Designing a minibinder against a bacterial DUF3310 domain

A phenylalanine stood at the centre of the binding site on the target, a bacterial DUF3310 domain-containing protein. The starting design, a 94-residue minibinder, met this ring and the surrounding, largely helical surface with its first and third helices. All structures and outcomes here were computed, not measured in experiments.

Target sequence: MNDKNETTNPEYYRKWNIEPAVYIMENGLEFWRGNIIKYASRAGYKLYEGNDYFESEIKDLRKLIEYAEMRIEQIDFADNDGK

Starting binder sequence: MSKKEKKEKKGKKIVKEVIELNDQLTLLLYKLIRVEQEEDDEEKKKTIKNLESKIDHLMSEIMKKLPKAKSNPKAQKIVERMVNQFLNNFFFDQ

This is the structural model for those sequences.
């Protein structure tokens, strides 16, 4: 089967002029920053099994928030004297 | 420098080192995801094997640092949270 040029990438990434993985990789983004962009890019567009689109969007937004909270925790630990 | 100050500085150094390793590992995993989408050929196979070897090495380096964080409970919590999120995101939440 010759479907290579028609191989479907996940639809929710193809709507962007620059795919999130390309943006993350090409700019060398940190773990926390790259994953925030990943989940922000697909929130509301990816359907989780057993969920509707609103439930799925909330799920991805909550993942995004956890990465932001993790980074804040790291900053607080590194700069306790800086306050 | 006192012993207490040395332990505190060591904990901050370990957290910084694990963050740096985790950042490198993340980029390798995103690169692996992209390469896996390419057409199957021998060059792709060699690239994947090379990426997997680098990924294994970085994961091993992170695991070596985990026990060193135990003397600083806050550093230990931060490092463990990072590793757990990484594993859940890339290996368990496909």
């Amino acid at each position: 089967m010759n479907d290579k040029n028609e191989t479907t990438n996940p639809e929710y990434y193809r709507k962007w002029n620059i795919e999130p993985a390309v943006y993350i990789m090409e700019n060398g983004l940190e773990f926390w920053r790259g994953n925030i962009i990943k989940y922000a890019s697909r929130a509301g567009y990816k359907l989780y099994e057993g969920n509707d689109y609103f439930e799925s969007e909330i799920k991805d937004l909550r993942k995004l928030i956890e990465y932001a909270e993790m980074r804040i925790e790291q900053i607080d630990f590194a700069d306790n004297d800086g306050k | 420098m006192s012993k207490k100050e040395k332990k505190e500085k060591k904990g901050k150094k370990i957290v910084k080192e694990v963050i740096e390793l985790n950042d490198q590992l993340t980029l390798l995993l995103y690169k692996l995801i992209r390469v896996e989408q390419e057409e199957d050929d021998e060059e792709k196979k060699k690239t994947i094997k090379n990426l997997e070897s680098k990924i294994d090495h970085l994961m091993s380096e992170i695991m070596k640092k985990l026990p060193k964080a135990k003397s600083n409970p806050k550093a230990q919590k931060i490092v463990e949270r990072m590793v757990n999120q990484f594993l859940n995101n890339f290996f368990f939440d496909q």

Each step made substitutions in the parent, meaning the best design so far, and was judged against it. Substitutions always refer to the binder.

Step 1. R34W and R81T replaced two arginines. R34 had rested on the target's V22, while R81 had lain against its M70 and formed a salt bridge with its E73. Bearing these substitutions, the binder was predicted to bind with about unchanged strength, and the parent stayed. W34 covered the target's V22 and M25, whereas T81 lost the bridge and only grazed M70. Added nonpolar contact may have offset the lost charge pair.

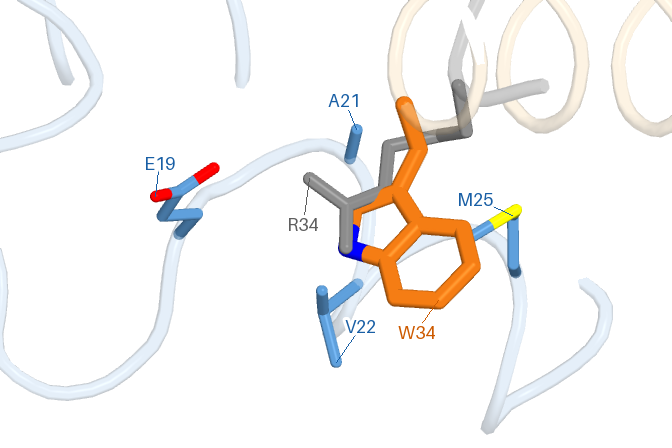
R34W near the target's V22 and M25, with the old side chain gray, the new one orange and target residues blue. Each close-up shows one of several predicted models, with close polar atoms joined by dashes; the discussion ignores those that don't recur across predictions.

Step 2. E8L changed a residue with no steady target contact, and N89D one that had hydrogen-bonded to the target's N35, K38 and Y39. Grafting both onto the parent improved its predicted grip, and this variant became the parent. L8 reached the target's F77, while D89 nestled against and hydrogen-bonded to its Y39 and Y67. Leucine suits an aromatic face and a carboxylate suits tyrosine hydroxyls, so either could have helped.

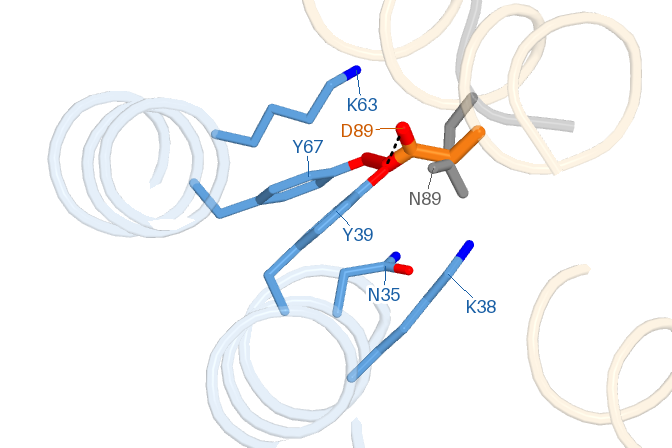
N89D among the target's N35, K38, Y39, K63 and Y67.

Step 3. R81K altered the arginine at the target's M70 and E73, and D89F the aspartate at its Y39 and Y67. The variant was expected to bind about as well as the parent, which was retained. K81 preserved both contacts, as another long cation might. F89 traded the tyrosine hydrogen bonds for contact with the target's F31, which the binder's F90 stopped touching. Nonpolar packing could apparently stand in for polar bonds here.

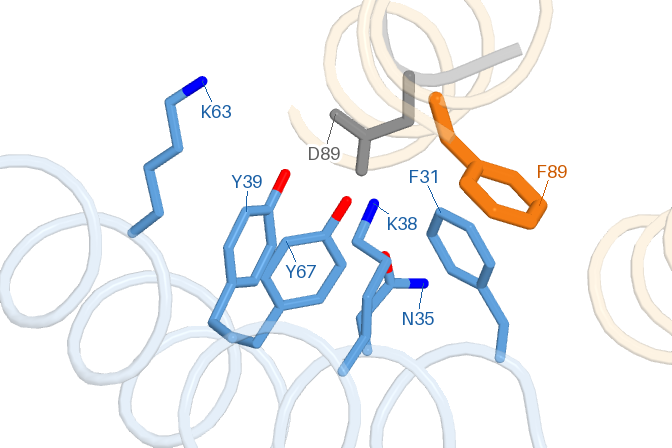
D89F with the target's F31, Y39 and Y67.

Step 4. K31Y replaced a lysine lying against the target's M25, and A75K an alanine against its F77. The bottom line was far poorer predicted binding, and both were dropped. The variant could not be placed reliably on the target, so its contacts offered no explanation. A long, charged side chain may have fitted badly where alanine met the ring, but the tyrosine could also have been responsible.

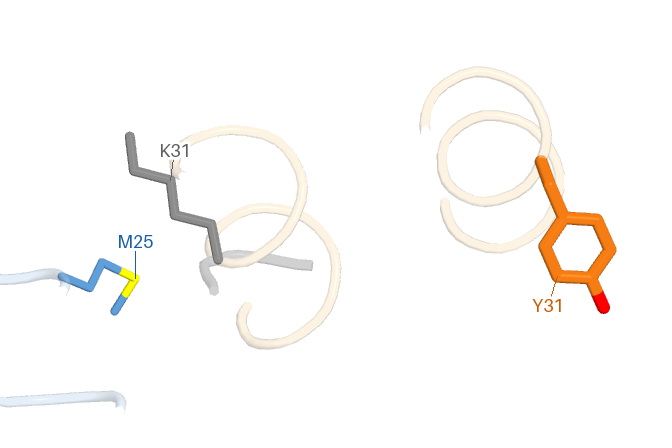
K31Y beside the target's M25, with the variant laid onto the parent's pose.

Step 5. L8E restored glutamate where leucine had touched the target's F77, and M82Q changed a methionine resting on its M70. In this variant the modelled association was about as strong as in the parent, which stayed. E8 merely brushed the target's D81, while Q82 touched its F31 and M70 and hydrogen-bonded to its Q74. Either the leucine mattered little or the glutamine's contacts made up for it.

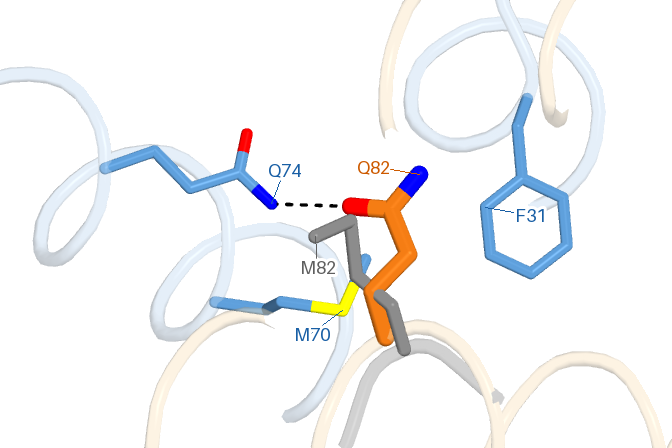
M82Q among the target's F31, M70 and Q74.

Step 6. Y30F and R34Y came together. Y30 had touched the target's A21 and I24 and hydrogen-bonded to its N35; in this parent, R34 had paired with the target's E19 and touched its V22 and M25. In silico, the pair left predicted affinity about the same and was not kept. F30 held the nonpolar contacts and also met the target's G34, N35 and K38, while Y34 kept V22 and M25. This patch seemed content with nonpolar cover.

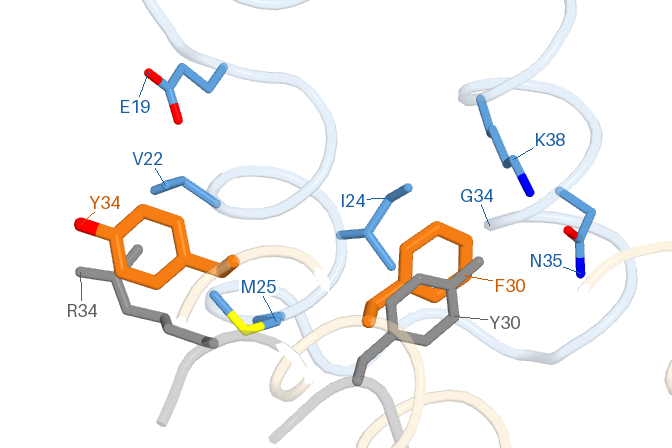
Y30F and R34Y near the target's E19, V22, I24, M25 and N35.

Step 7. G11V replaced a glycine that had skimmed the target's F77, and K12P a lysine lying across its F77 and A78. With these substitutions, the binder was predicted to bind far less strongly, and the parent stood. No trustworthy pose emerged. Proline lacks the backbone hydrogen that a helix needs and may have distorted helix 1, though crowding by valine was also possible.

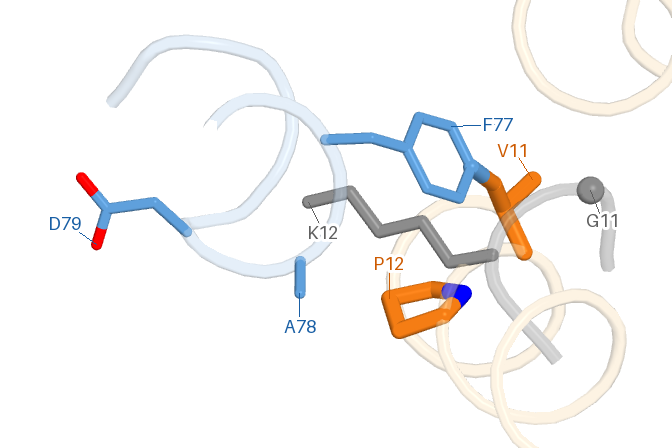
G11V and K12P near the target's F77, A78 and D79.

Step 8. N72F changed a loop residue touching the target's F77, and R81Y the arginine at its M70 and E73. Adding them to the parent loosened its predicted grip, so they were discarded. F72 found no lasting contact, and Y81 kept M70 but lost the salt bridge. The binder's Y30 and Q85 also lost hydrogen bonds. Removing a cation beside the target's glutamates plausibly contributed, although step 1 had tolerated that.

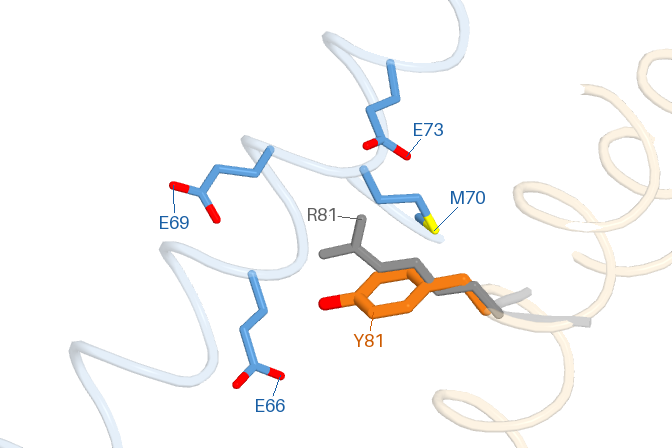
R81Y facing the target's E66, E69, M70 and E73.

Step 9. N22I and Q85N replaced two residues touching the target's F31; Q85 had also met its Y67, with a backbone hydrogen bond. The variant was expected to bind more avidly than the parent and took its place. I22 set a nonpolar side chain against F31. N85 retained the glutamine's contacts and added a hydrogen bond to the target's E66, and the binder's D89 gained one to the target's N35. Better cover of the ring and a better-placed amide were both plausible causes.

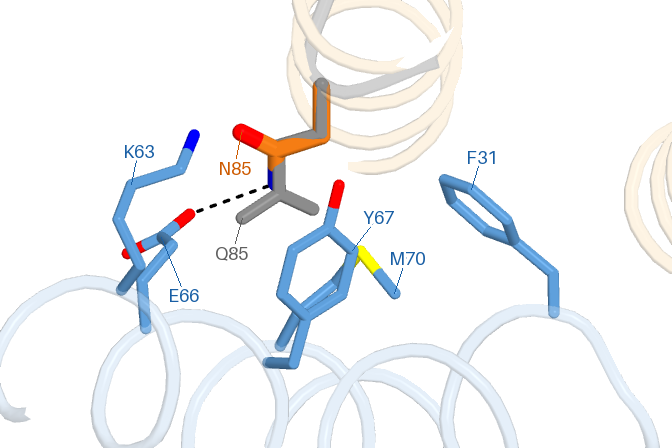
Q85N among the target's F31, E66 and Y67.

Step 10. T47S altered a helix 2 residue without steady target contact, and D89Q the aspartate bonded to the target's N35, Y39 and Y67. On balance, predicted binding was essentially unaffected, and the parent remained. S47 likewise made no lasting contact, and Q89 kept only the bond to N35. As in step 3, the tyrosine bonds appeared dispensable.

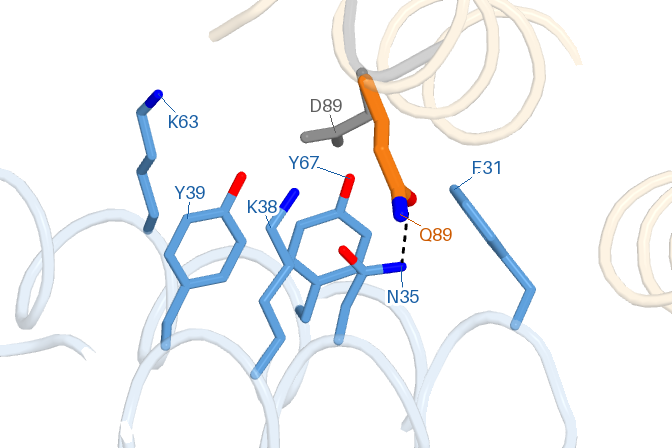
D89Q near the target's N35, Y39 and Y67.

Step 11. I19L changed the residue against the target's Q74, and D89E lengthened the acid at its N35, Y39 and Y67. The computed hold on the target roughly matched the parent's, so neither was carried forward. L19 still touched Q74. E89 kept the tyrosine bonds and formed salt bridges with the target's K38 and K63, while the binder's N85 lost its backbone bond to Y67. The extra charge pairs may have only repaid the cost of shedding water.

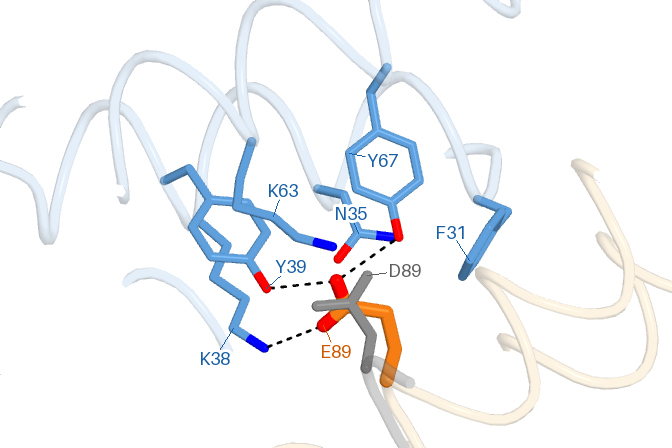
E89 from the D89E substitution, with the target's K38, Y39, K63 and Y67.

Step 12. K12Q replaced the lysine along the target's F77, A78 and D81, and K31A one that now scarcely reached its M25. Calculation indicated little change in predicted affinity, and the parent was kept. Q12 touched the target's F77 and D79 and hydrogen-bonded to the F77 backbone, while A31 had no steady contact. Neither lysine seemed essential, suggesting that steps 4 and 7 had suffered from something other than their removal.

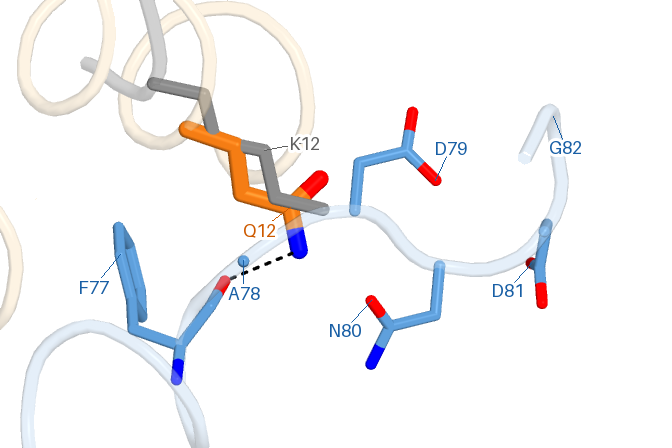
K12Q beside the target's F77, A78, D79 and D81.

Step 13. D23T changed a residue that had touched the target's E30 and hydrogen-bonded to its F31 backbone. R81Q removed an arginine that lay on the target's M70 and now bridged both its E66 and E73. Carrying both, the binder was predicted to bind less strongly, and the parent stayed. T23 preserved the aspartate's contacts, but Q81 kept only M70, and the binder's N85 lost its bond to E66 and its contact with F31. The missing positive charge was the likelier cause.

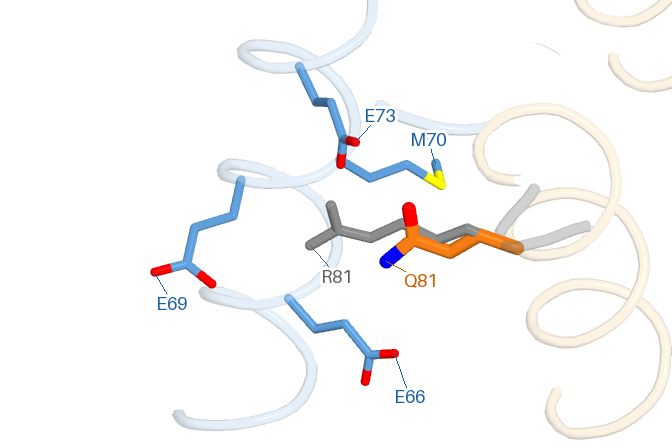
R81Q facing the target's E66, M70 and E73.

Step 14. I78P replaced an isoleucine against the target's E73 and F77, and R81L the arginine spanning its E66, M70 and E73. Introducing them greatly weakened the modelled grip, and they were dropped. P78 touched only F77 and L81 only M70, while the binder's A75, N85 and D89 each lost a contact. Proline probably disturbed helix 3, compounding the loss of the salt bridges.

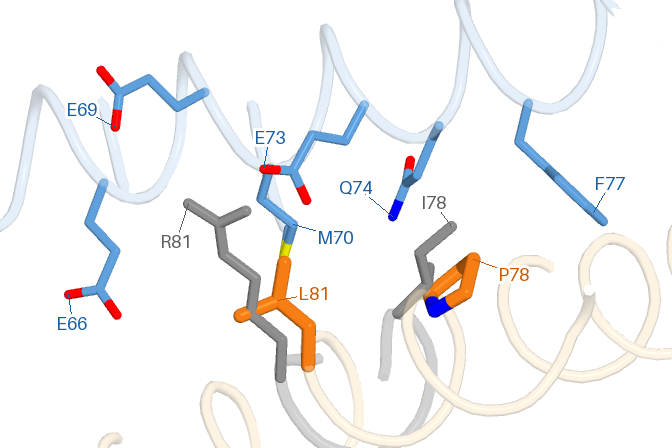
I78P and R81L near the target's E66, M70, E73 and F77.

Step 15. V15M and F86M put methionines where valine had touched the target's F77 and phenylalanine its F31. This variant was predicted to bind less avidly than the parent, which was retained. Both methionines kept those partners, though the binder's N85 left F31 and its D89 lost the bond to the target's N35. The contacts did not clearly explain the decline; flexible chains may have fitted the rings less snugly.

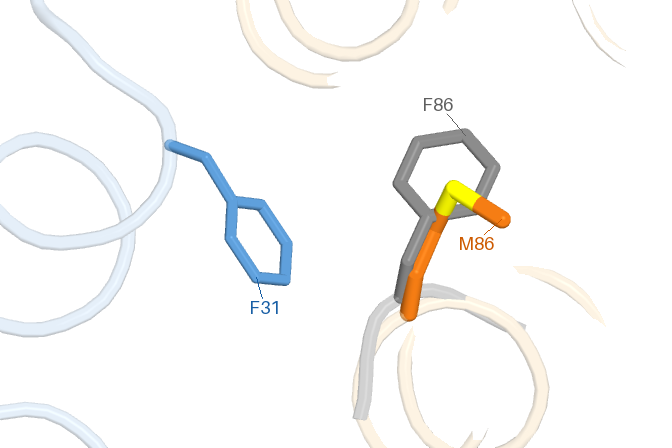
F86M against the target's F31.

Step 16. A75I enlarged the alanine on the target's F77, and N85Y replaced the asparagine that had touched its F31 and hydrogen-bonded to its E66 and Y67. The net prediction was poorer binding, so the parent stood. I75 still met F77, and Y85 added the target's M70 but lost the E66 hydrogen bond. The binder's R81 also lost its bridge to E66, and its D89 no longer sat snugly against the tyrosines. Bulk at either position may have displaced helix 3.

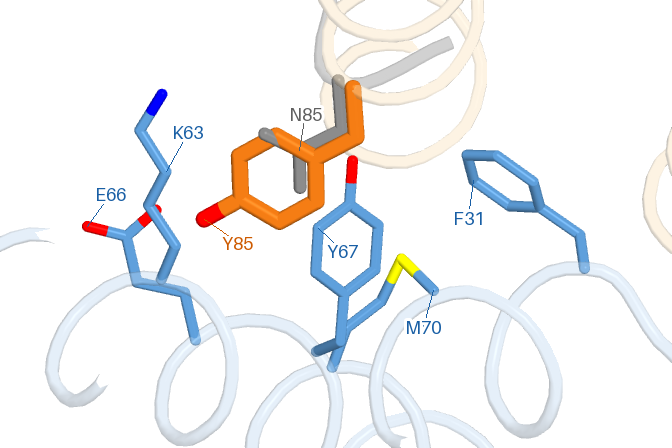
N85Y among the target's F31, E66, Y67 and M70.

The best design overall came from step 9 and carried E8L, N22I, Q85N and N89D. It was predicted to bind far better than the start, with a confidently modelled interface.

Final binder sequence: MSKKEKKLKKGKKIVKEVIELIDQLTLLLYKLIRVEQEEDDEEKKKTIKNLESKIDHLMSEIMKKLPKAKSNPKAQKIVERMVNNFLNDFFFDQ

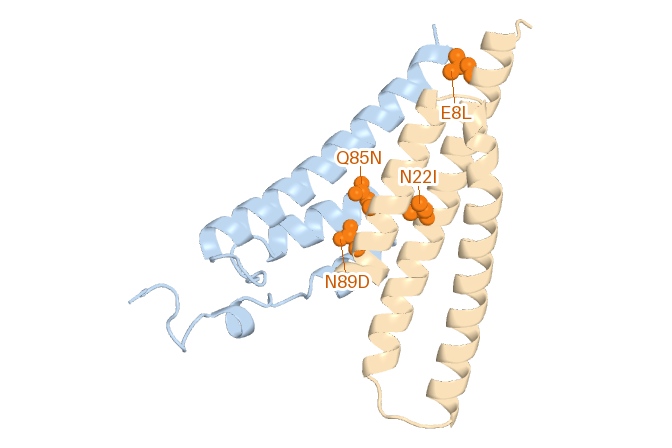
The final complex, with the target pale blue, the binder pale orange and side chains differing from the start as orange spheres.

Because substitutions came in pairs, lessons about single positions remained inferences. The predictions favored covering the target's two phenylalanines with largely nonpolar side chains: the binder's I22, T26, F86 and F90 around F31, and its L8, V15, A75 and I78 around F77. The binder's D23 bonded to the F31 backbone, and aromatic residues at its positions 30 and 34 were accepted on the patch from the target's A21 to M25.

Beside the target's E66 and E73, the predictions favored a long cation at binder position 81 and a compact amide at 85. Position 89 was permissive, with aspartate, glutamate, glutamine and phenylalanine faring alike. The changes to avoid were those found in variants predicted to be weaker, chiefly proline in the contacting helices, larger residues at 75 or 85, methionine at 15 and 86 together and, in most cases, an uncharged residue at 81.